Mutating a minibinder against a bacterial phosphoribohydrolase

The target is a bacterial cytokinin riboside 5'-monophosphate phosphoribohydrolase.

Target sequence: MSNLKSRRERSKNHSIIEDLKGDQSWRIFRIISEFTEGFDELSGLPDAISIFGSARLNREHPYYLQTVELAEALSKHDFAIISGGGPGIMEAANKGAHLQNQTSVGLNIELPTEQKANPYQSISLNFRYFFVRKVMFVRYSMGYVCMPGGFGTLDEFFEALTLMQTHKVYPIPLVLFGSAFWTGLIEWMKTRMVADGTISAAEMDLITITDDVDEVVNIMTKHRIWKNKQRKAT

Starting binder sequence: MTDKEKIELIKKLYEESKKLFKEYKEEYKNPERLKLFDKVEEIQKRMYKNAKKGINLDGALFSFFLIITHLKIVLS

Backbone model:
Amino acid sequence: MSNLKSRRERSKNHSIIEDLKGDQSWRIFRIISEFTEGFDELSGLPDAISIFGSARLNREHPYYLQTVELAEALSKHDFAIISGGGPGIMEAANKGAHLQNQTSVGLNIELPTEQKANPYQSISLNFRYFFVRKVMFVRYSMGYVCMPGGFGTLDEFFEALTLMQTHKVYPIPLVLFGSAFWTGLIEWMKTRMVADGTISAAEMDLITITDDVDEVVNIMTKHRIWKNKQRKAT
Amino acid sequence: MTDKEKIELIKKLYEESKKLFKEYKEEYKNPERLKLFDKVEEIQKRMYKNAKKGINLDGALFSFFLIITHLKIVLS
Repeated sequence: MSNLKSRRERSKNHSIIEDLKGDQSWRIFRIISEFTEGFDELSGLPDAISIFGSARLNREHPYYLQTVELAEALSKHDFAIISGGGPGIMEAANKGAHLQNQTSVGLNIELPTEQKANPYQSISLNFRYFFVRKVMFVRYSMGYVCMPGGFGTLDEFFEALTLMQTHKVYPIPLVLFGSAFWTGLIEWMKTRMVADGTISAAEMDLITITDDVDEVVNIMTKHRIWKNKQRKAT
Repeated sequence: MTDKEKIELIKKLYEESKKLFKEYKEEYKNPERLKLFDKVEEIQKRMYKNAKKGINLDGALFSFFLIITHLKIVLS
């Protein structure tokens, strides 16, 4: 099998297998291993709320403090808290759960410029692959809260919105917290997307905007009751 | 499938995965890859222990099936 002709024939017959044994095979196995670890570590998770927001806001920022308060309130109502595990608003979300001795999940991402895991996580998972991390957010959250944030916050917001719009996921509450921050986006979506017909007006009903921590807690607890009733009915 | 049937299937998948991991490690000697395999095997061991108690049966079935399917393709 060492002569060139024999090696060429083996190569032709095993091309798919060689792809699976090389760098692509290793990548696929890493992906499977991240799913496996996520399903294992998160398997006993109580009903959980994901909180998204800016990685950049410091611990004294009003939105940081509001996020701690919100996460504490949800934790007192027996929700686990999930964040992206990084600094800023993600840290505030985990801190609020930690202060209430509630399950505090960080879904950390490996970045070239290093995002450090915040110190308030009771479950800490590390992902190389964004899409595996995104599956964990979707699978283990029964509601989303988006605090003020940047592109990463919008990424998670629009992914959830798209999945609900296309009926790819079970409908969940999607809350934008901080009307001063979010009103411009909502008005732009109405005056452009709805007005130009790229989305329907009814699809805006998937989104709730609020400044009231108690309203968020009410939304999430009502949804939990509804979800539990659906499980019994099926 | 009943929980009892799921547990029996998980047991079969777990034993098959252990065999396939052994075969893979004998062929592939990259230290970084072997470290990940050891981690995954430890997770599977924990998932199987929990499955015998009726915990996370669907997670174990899904994960073990994916692992076995992938390893069979690589080793064939």

All structures and binding outcomes here are predictions from computer-modeled complexes, not measurements.

1. Bearing the Ile67 to Phe mutation, the binder is predicted to bind much less strongly than the starting design, which remains the incumbent. Ile67, in the binder's third helix, only grazes the target's Ile32 and Thr36. With Phe, no reliable bound arrangement emerges, so we can only infer that the ring may be too bulky here.

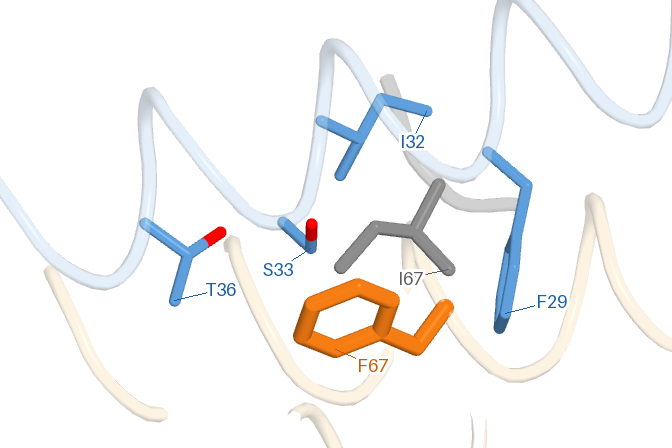
Ile67 to Phe beside target Phe29, Ile32, Ser33 and Thr36, with the old side chain gray, the new one orange and target residues blue. These views use one predicted model apiece and draw its polar contacts as dashes; some don't hold up in repeat predictions, and the text doesn't count them.

2. The model suggests that Asn56 to Asp greatly loosens binding relative to the incumbent. Asn56, in a binder loop, hydrogen-bonds to the backbone of target Phe39 and rests against target Ser43. The variant cannot be placed with confidence. Asp keeps the shape but lacks the amide NH2, which may be what that bond needs.

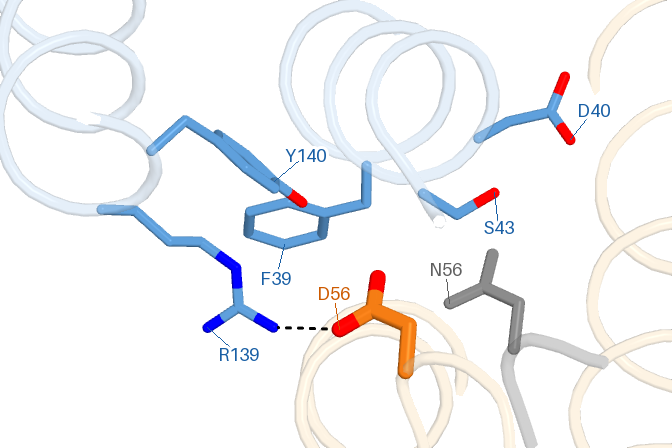
Asn56 to Asp, with target Phe39, Asp40, Ser43, Arg139 and Tyr140.

3. The Arg46 to Lys variant is likely to bind far less avidly than the incumbent. From the binder's second helix, Arg46 forms salt bridges with target Asp40 and Glu41, while the Lys variant yields no trustworthy complex. Charge is conserved, so the longer reach and broad guanidinium group of Arg probably matter for spanning these carboxylates.

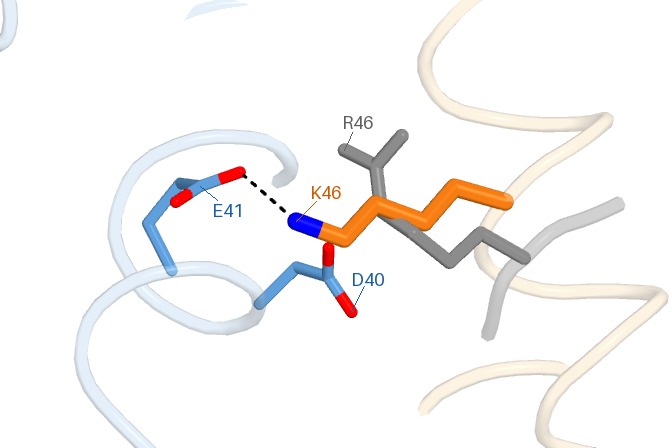
Arg46 to Lys, with target Asp40 and Glu41.

4. When Val74 to Ile is introduced, the predicted complex is weaker. Val74, late in the third helix, just brushes target Leu20, Lys21 and Ser25. Ile lies against target Ser25, Trp26 and Phe29, and binder Leu71 also reaches Phe29, but binder His70 loses its hydrogen bonds and packing with Ser25. The extra bulk seems to gain contact at a neighbor's expense.

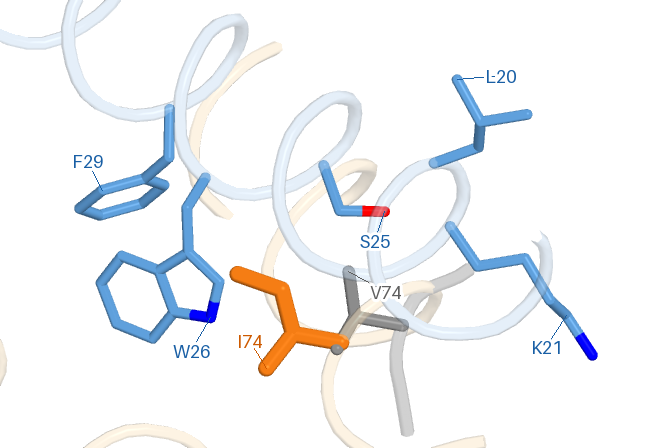
Val74 to Ile, with target Leu20, Lys21, Ser25, Trp26 and Phe29.

5. Bearing Leu36 to Ile and Phe37 to Ile, the binder is expected to bind less strongly. Both sit in the second helix. Leu36 covers target Trp26, Phe29 and Arg30, and Ile there lets go of Phe29. At position 37, Ile keeps the Phe29 contact and adds Trp26. The loss at position 36 could outweigh that gain, but this variant cannot separate the mutations.

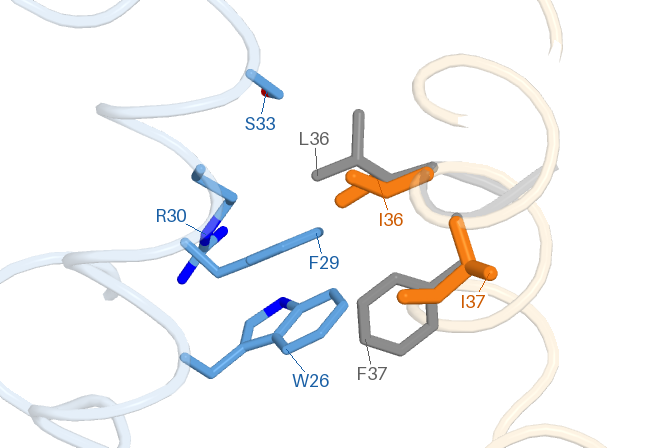
Leu36 to Ile and Phe37 to Ile, with target Trp26, Phe29, Arg30 and Ser33.

6. The modeled complex suggests that Ile43 to Asn loosens binding. Ile43, in the second helix, lies across target Thr36, Glu37 and Asp40, whereas Asn retains only Glu37. Contacts appear elsewhere, including a salt bridge from binder Glu32 to target Arg128, but binder Phe21 leaves target Phe29 and Asn56 loses its hydrogen bond. A nonpolar side chain apparently helps seat the helix, even among polar partners.

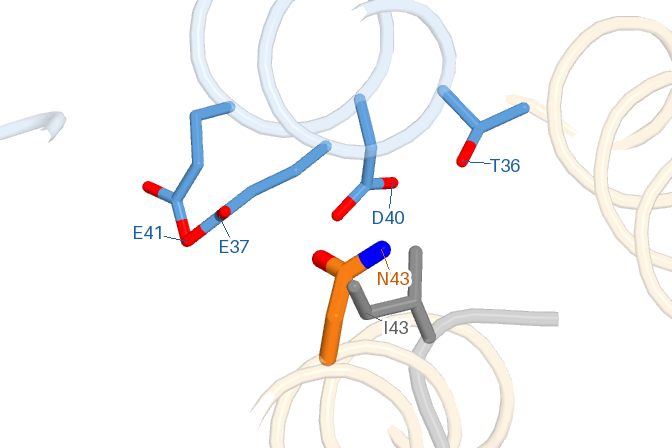
Ile43 to Asn, with target Thr36, Glu37, Asp40 and Glu41.

7. The variant combining Glu27 to Tyr with Met47 to Lys is likely to bind far less avidly than the incumbent. Glu27, in the first helix, hardly meets target Lys21, while Met47, in the second, leans on target Asp40. One might expect Lys to pair with that acid, but no dependable complex forms in the model, and either mutation could be responsible.

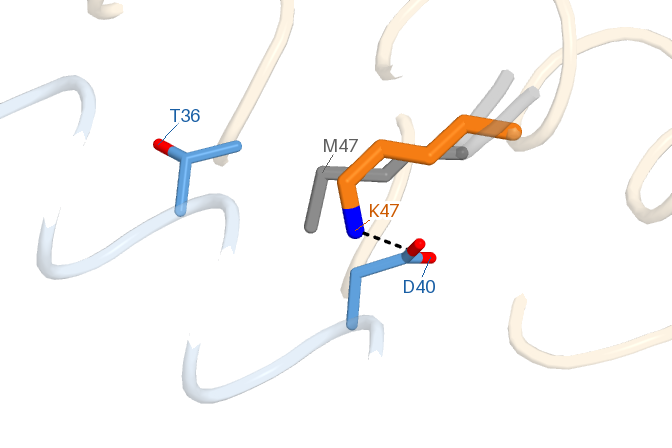
Met47 to Lys, with target Thr36 and Asp40.

8. When Ile43 to Phe is introduced, the computed complex is much weaker. The fit of Ile against target Thr36, Glu37 and Asp40 gives way to an uncertain placement of the whole binder. Taken with the Asn variant, this suggests that position 43 needs both nonpolar character and a compact shape.

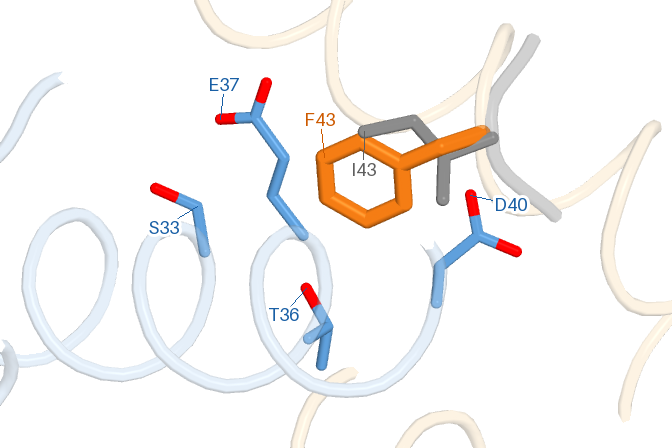
Ile43 to Phe, with target Ser33, Thr36, Glu37 and Asp40.

9. Bearing Asn56 to Ser, the binder is predicted to bind much less strongly. The model finds no convincing way to dock it. Ser can donate a hydrogen bond, but may be too short to reach the backbone of target Phe39 from this loop.

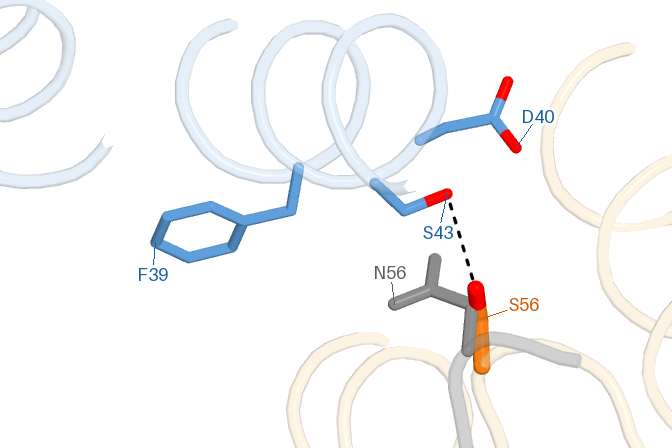
Asn56 to Ser, with target Phe39, Asp40 and Ser43.

10. Modeling suggests that Lys39 to Arg together with Val74 to Leu greatly loosens binding. Lys39, in the second helix, forms a salt bridge with target Glu37, and Val74 sits at the fringe near target Ser25. Both mutations preserve chemistry and add size, yet the binding mode becomes unresolved. The contacts cannot tell us why, or which mutation matters.

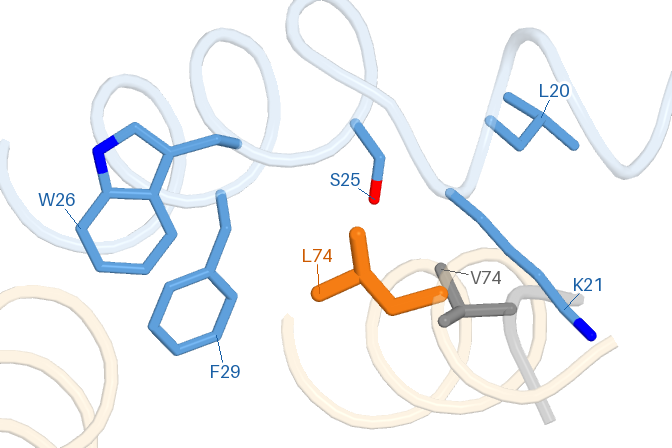
Val74 to Leu, with the variant laid onto the earlier design's pose beside target Leu20, Lys21, Ser25, Trp26 and Phe29.

11. The Asn56 to Leu variant is likely to bind far less avidly than the incumbent, still the starting design. Again there is no reliable complex. Leu is close to Asn in size, but its side chain cannot hydrogen-bond to the backbone of target Phe39. With Asp and Ser, it points to a need for a donor of the right length.

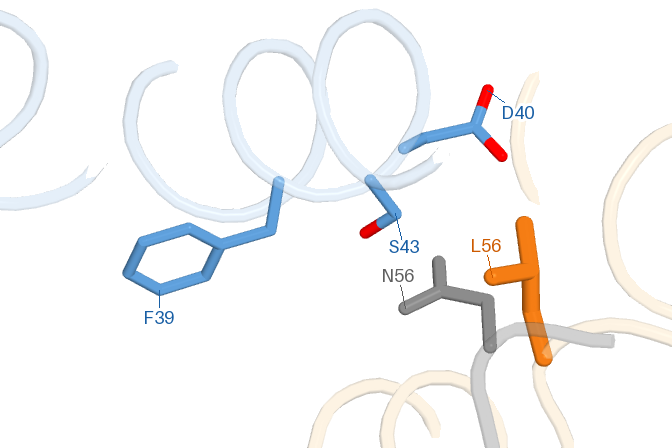
Asn56 to Leu, with target Phe39, Asp40 and Ser43.

12. When Asn50 to Lys is introduced, the predicted complex is tighter, and this variant becomes the incumbent. Asn50, toward the end of the second helix, has no lasting contact with the target. Lys forms a salt bridge with target Asp40 and hydrogen-bonds to its backbone and to target Ser43. A long, positive side chain plausibly reaches an acidic patch that Asn could not.

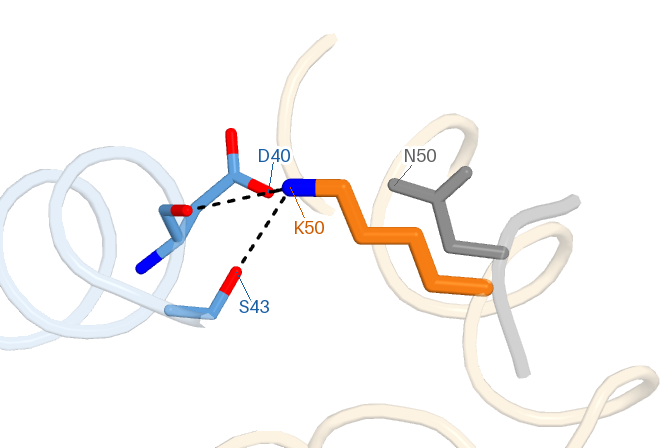
Asn50 to Lys, with target Asp40 and Ser43.

13. Bearing Phe21 to Ile and Phe37 to Trp, the binder is expected to bind less strongly than the new incumbent. Both original rings touch target Phe29. Trp37 keeps that contact, but Ile21, in the first helix, no longer holds onto the target. Binder His70 also loses its bond to the target's Ser25 backbone and its contact with Ile28. Reduced cover for Phe29 and crowding by Trp are both possible causes.

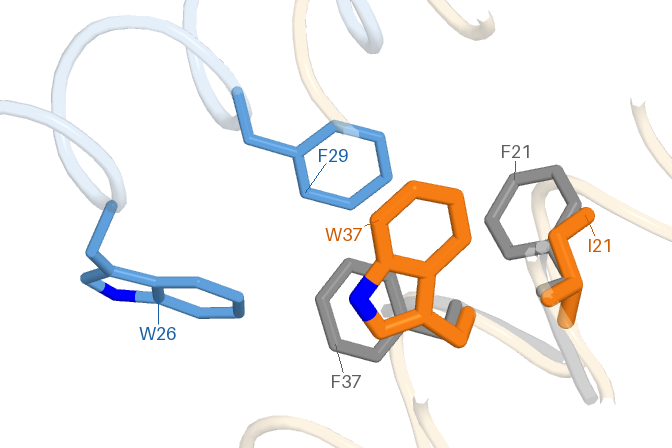
Phe37 to Trp and Phe21 to Ile, with target Trp26 and Phe29.

14. The modeled complex suggests that Phe37 to Val tightens binding, and it joins Lys50 in the incumbent. Where Phe touches only target Phe29, Val nestles against both Trp26 and Phe29. A small branched side chain may let these rings sit closer. Ile made the same contacts in variant 5, hinting that the trouble there lay with Leu36 to Ile, though Ile37 is never tested alone.

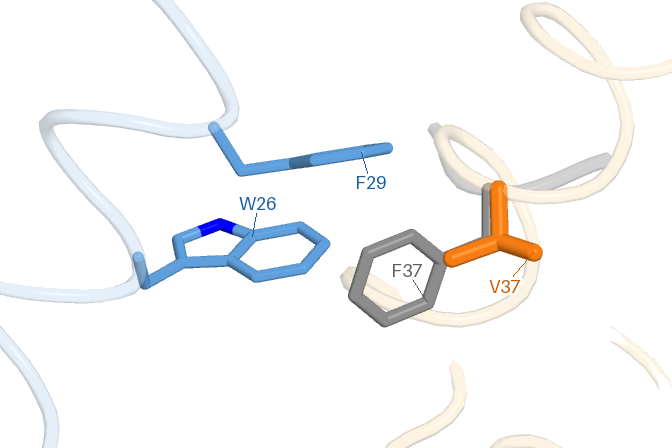
Phe37 to Val, with target Trp26 and Phe29.

15. The Leu36 to Ser variant is likely to bind far less avidly than the incumbent. Leu36 now spans target Trp26, Phe29, Arg30 and Ser33, and Ser keeps only Phe29 and Arg30. Despite new contacts elsewhere, binder Val37 loses Trp26, Val40 loses Phe29, and Lys50 loses its bond to the target's Asp40 backbone. Leu seems to fill a central space on which other contacts depend.

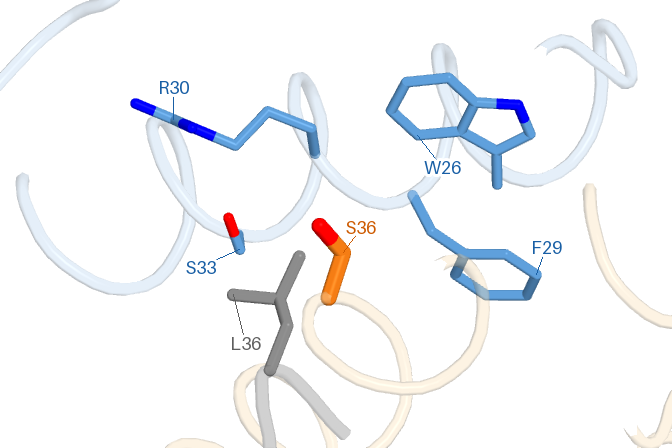
Leu36 to Ser, with target Trp26, Phe29, Arg30 and Ser33.

16. When Ser63 to Val and His70 to Trp are introduced, the predicted complex is tighter, and both are carried into the incumbent. In the third helix, Ser63 touches only target Thr36, while Val adds Phe35 and Phe39. Trp70 preserves the contacts of His with target Ser25, Ile28, Phe29 and Ile32, including the hydrogen bond to the Ser25 backbone. It also bonds to the Ser25 side chain and reaches Trp26. Both mutations bring nonpolar surface to aromatic partners, so neither can take sole credit.

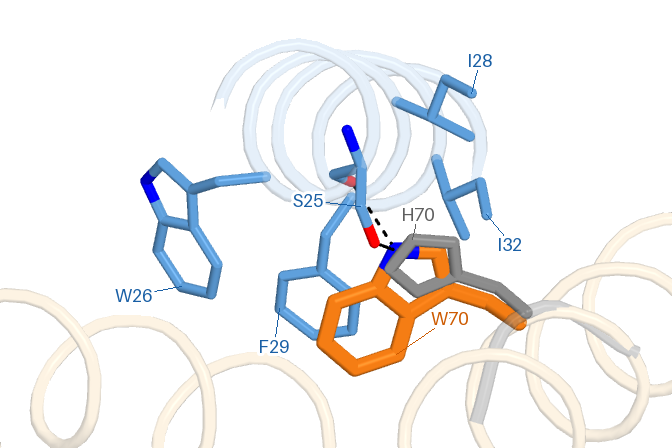
His70 to Trp, with the old binder laid onto the new pose beside target Ser25, Trp26, Ile28, Phe29 and Ile32.

17. Bearing Gly59 to Pro, the binder is predicted to bind much less strongly, and the incumbent stands. Gly59, early in the third helix, skims target Phe39 and Arg139. Pro makes no stable contact, while binder Phe21 loses target Phe29 and Met47 loses target Phe39. Its rigid ring may distort the backbone and shift the helices.

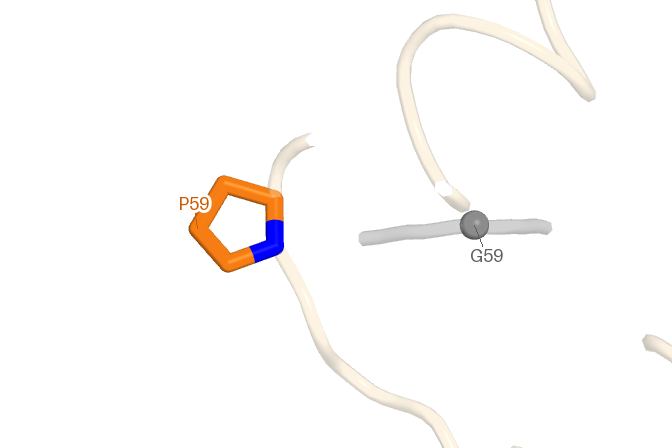
Gly59 to Pro, with the old binder laid onto the new pose and no target residue close enough to be drawn.

The best design is variant 16, carrying Phe37 to Val, Asn50 to Lys, Ser63 to Val and His70 to Trp. Its interface is modeled with confidence, and it is predicted to bind far more strongly than the starting design.

Final binder sequence: MTDKEKIELIKKLYEESKKLFKEYKEEYKNPERLKLVDKVEEIQKRMYKKAKKGINLDGALFVFFLIITWLKIVLS

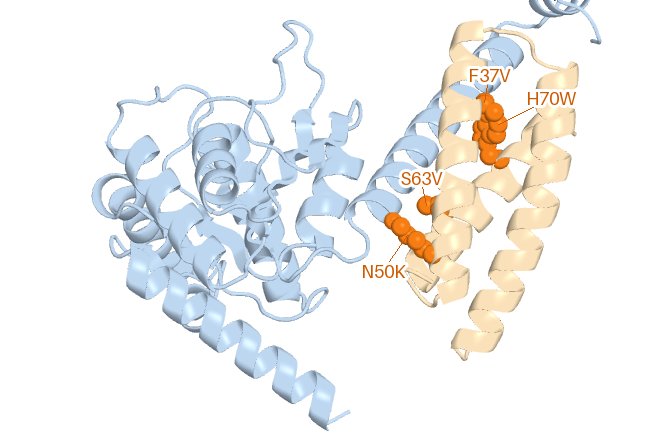
The whole final complex, with the target pale blue, the binder pale orange and side chains that differ from the start as orange spheres.

The predictions favor close nonpolar cover along the target's helix. Around target Trp26 and Phe29, that means Leu at binder position 36 and a small Val at 37, supported by Phe21 and Val40. Trp70 offers both a broad ring and hydrogen bonding to target Ser25. Further along, binder Phe62 and Val63 meet target Phe35 and Phe39, and a compact Ile43 lies over Thr36. The evidence for Val63 and Trp70 applies to them as a pair.

At the acidic end, the predictions favor long, positive binder side chains: Lys39 for target Glu37, Arg46 for Asp40 and Glu41, and Lys50 for Asp40. Beside them, the binder's loop is best served by Asn56, bonded to the backbone of target Phe39.

They argue against aromatic bulk at binder positions 43 and 67, larger side chains at 74, small polar residues at 36 and 43, and Pro at 59. Even similar residues warrant caution, since Lys at 46 and Asp at 56 each bring a large predicted loss.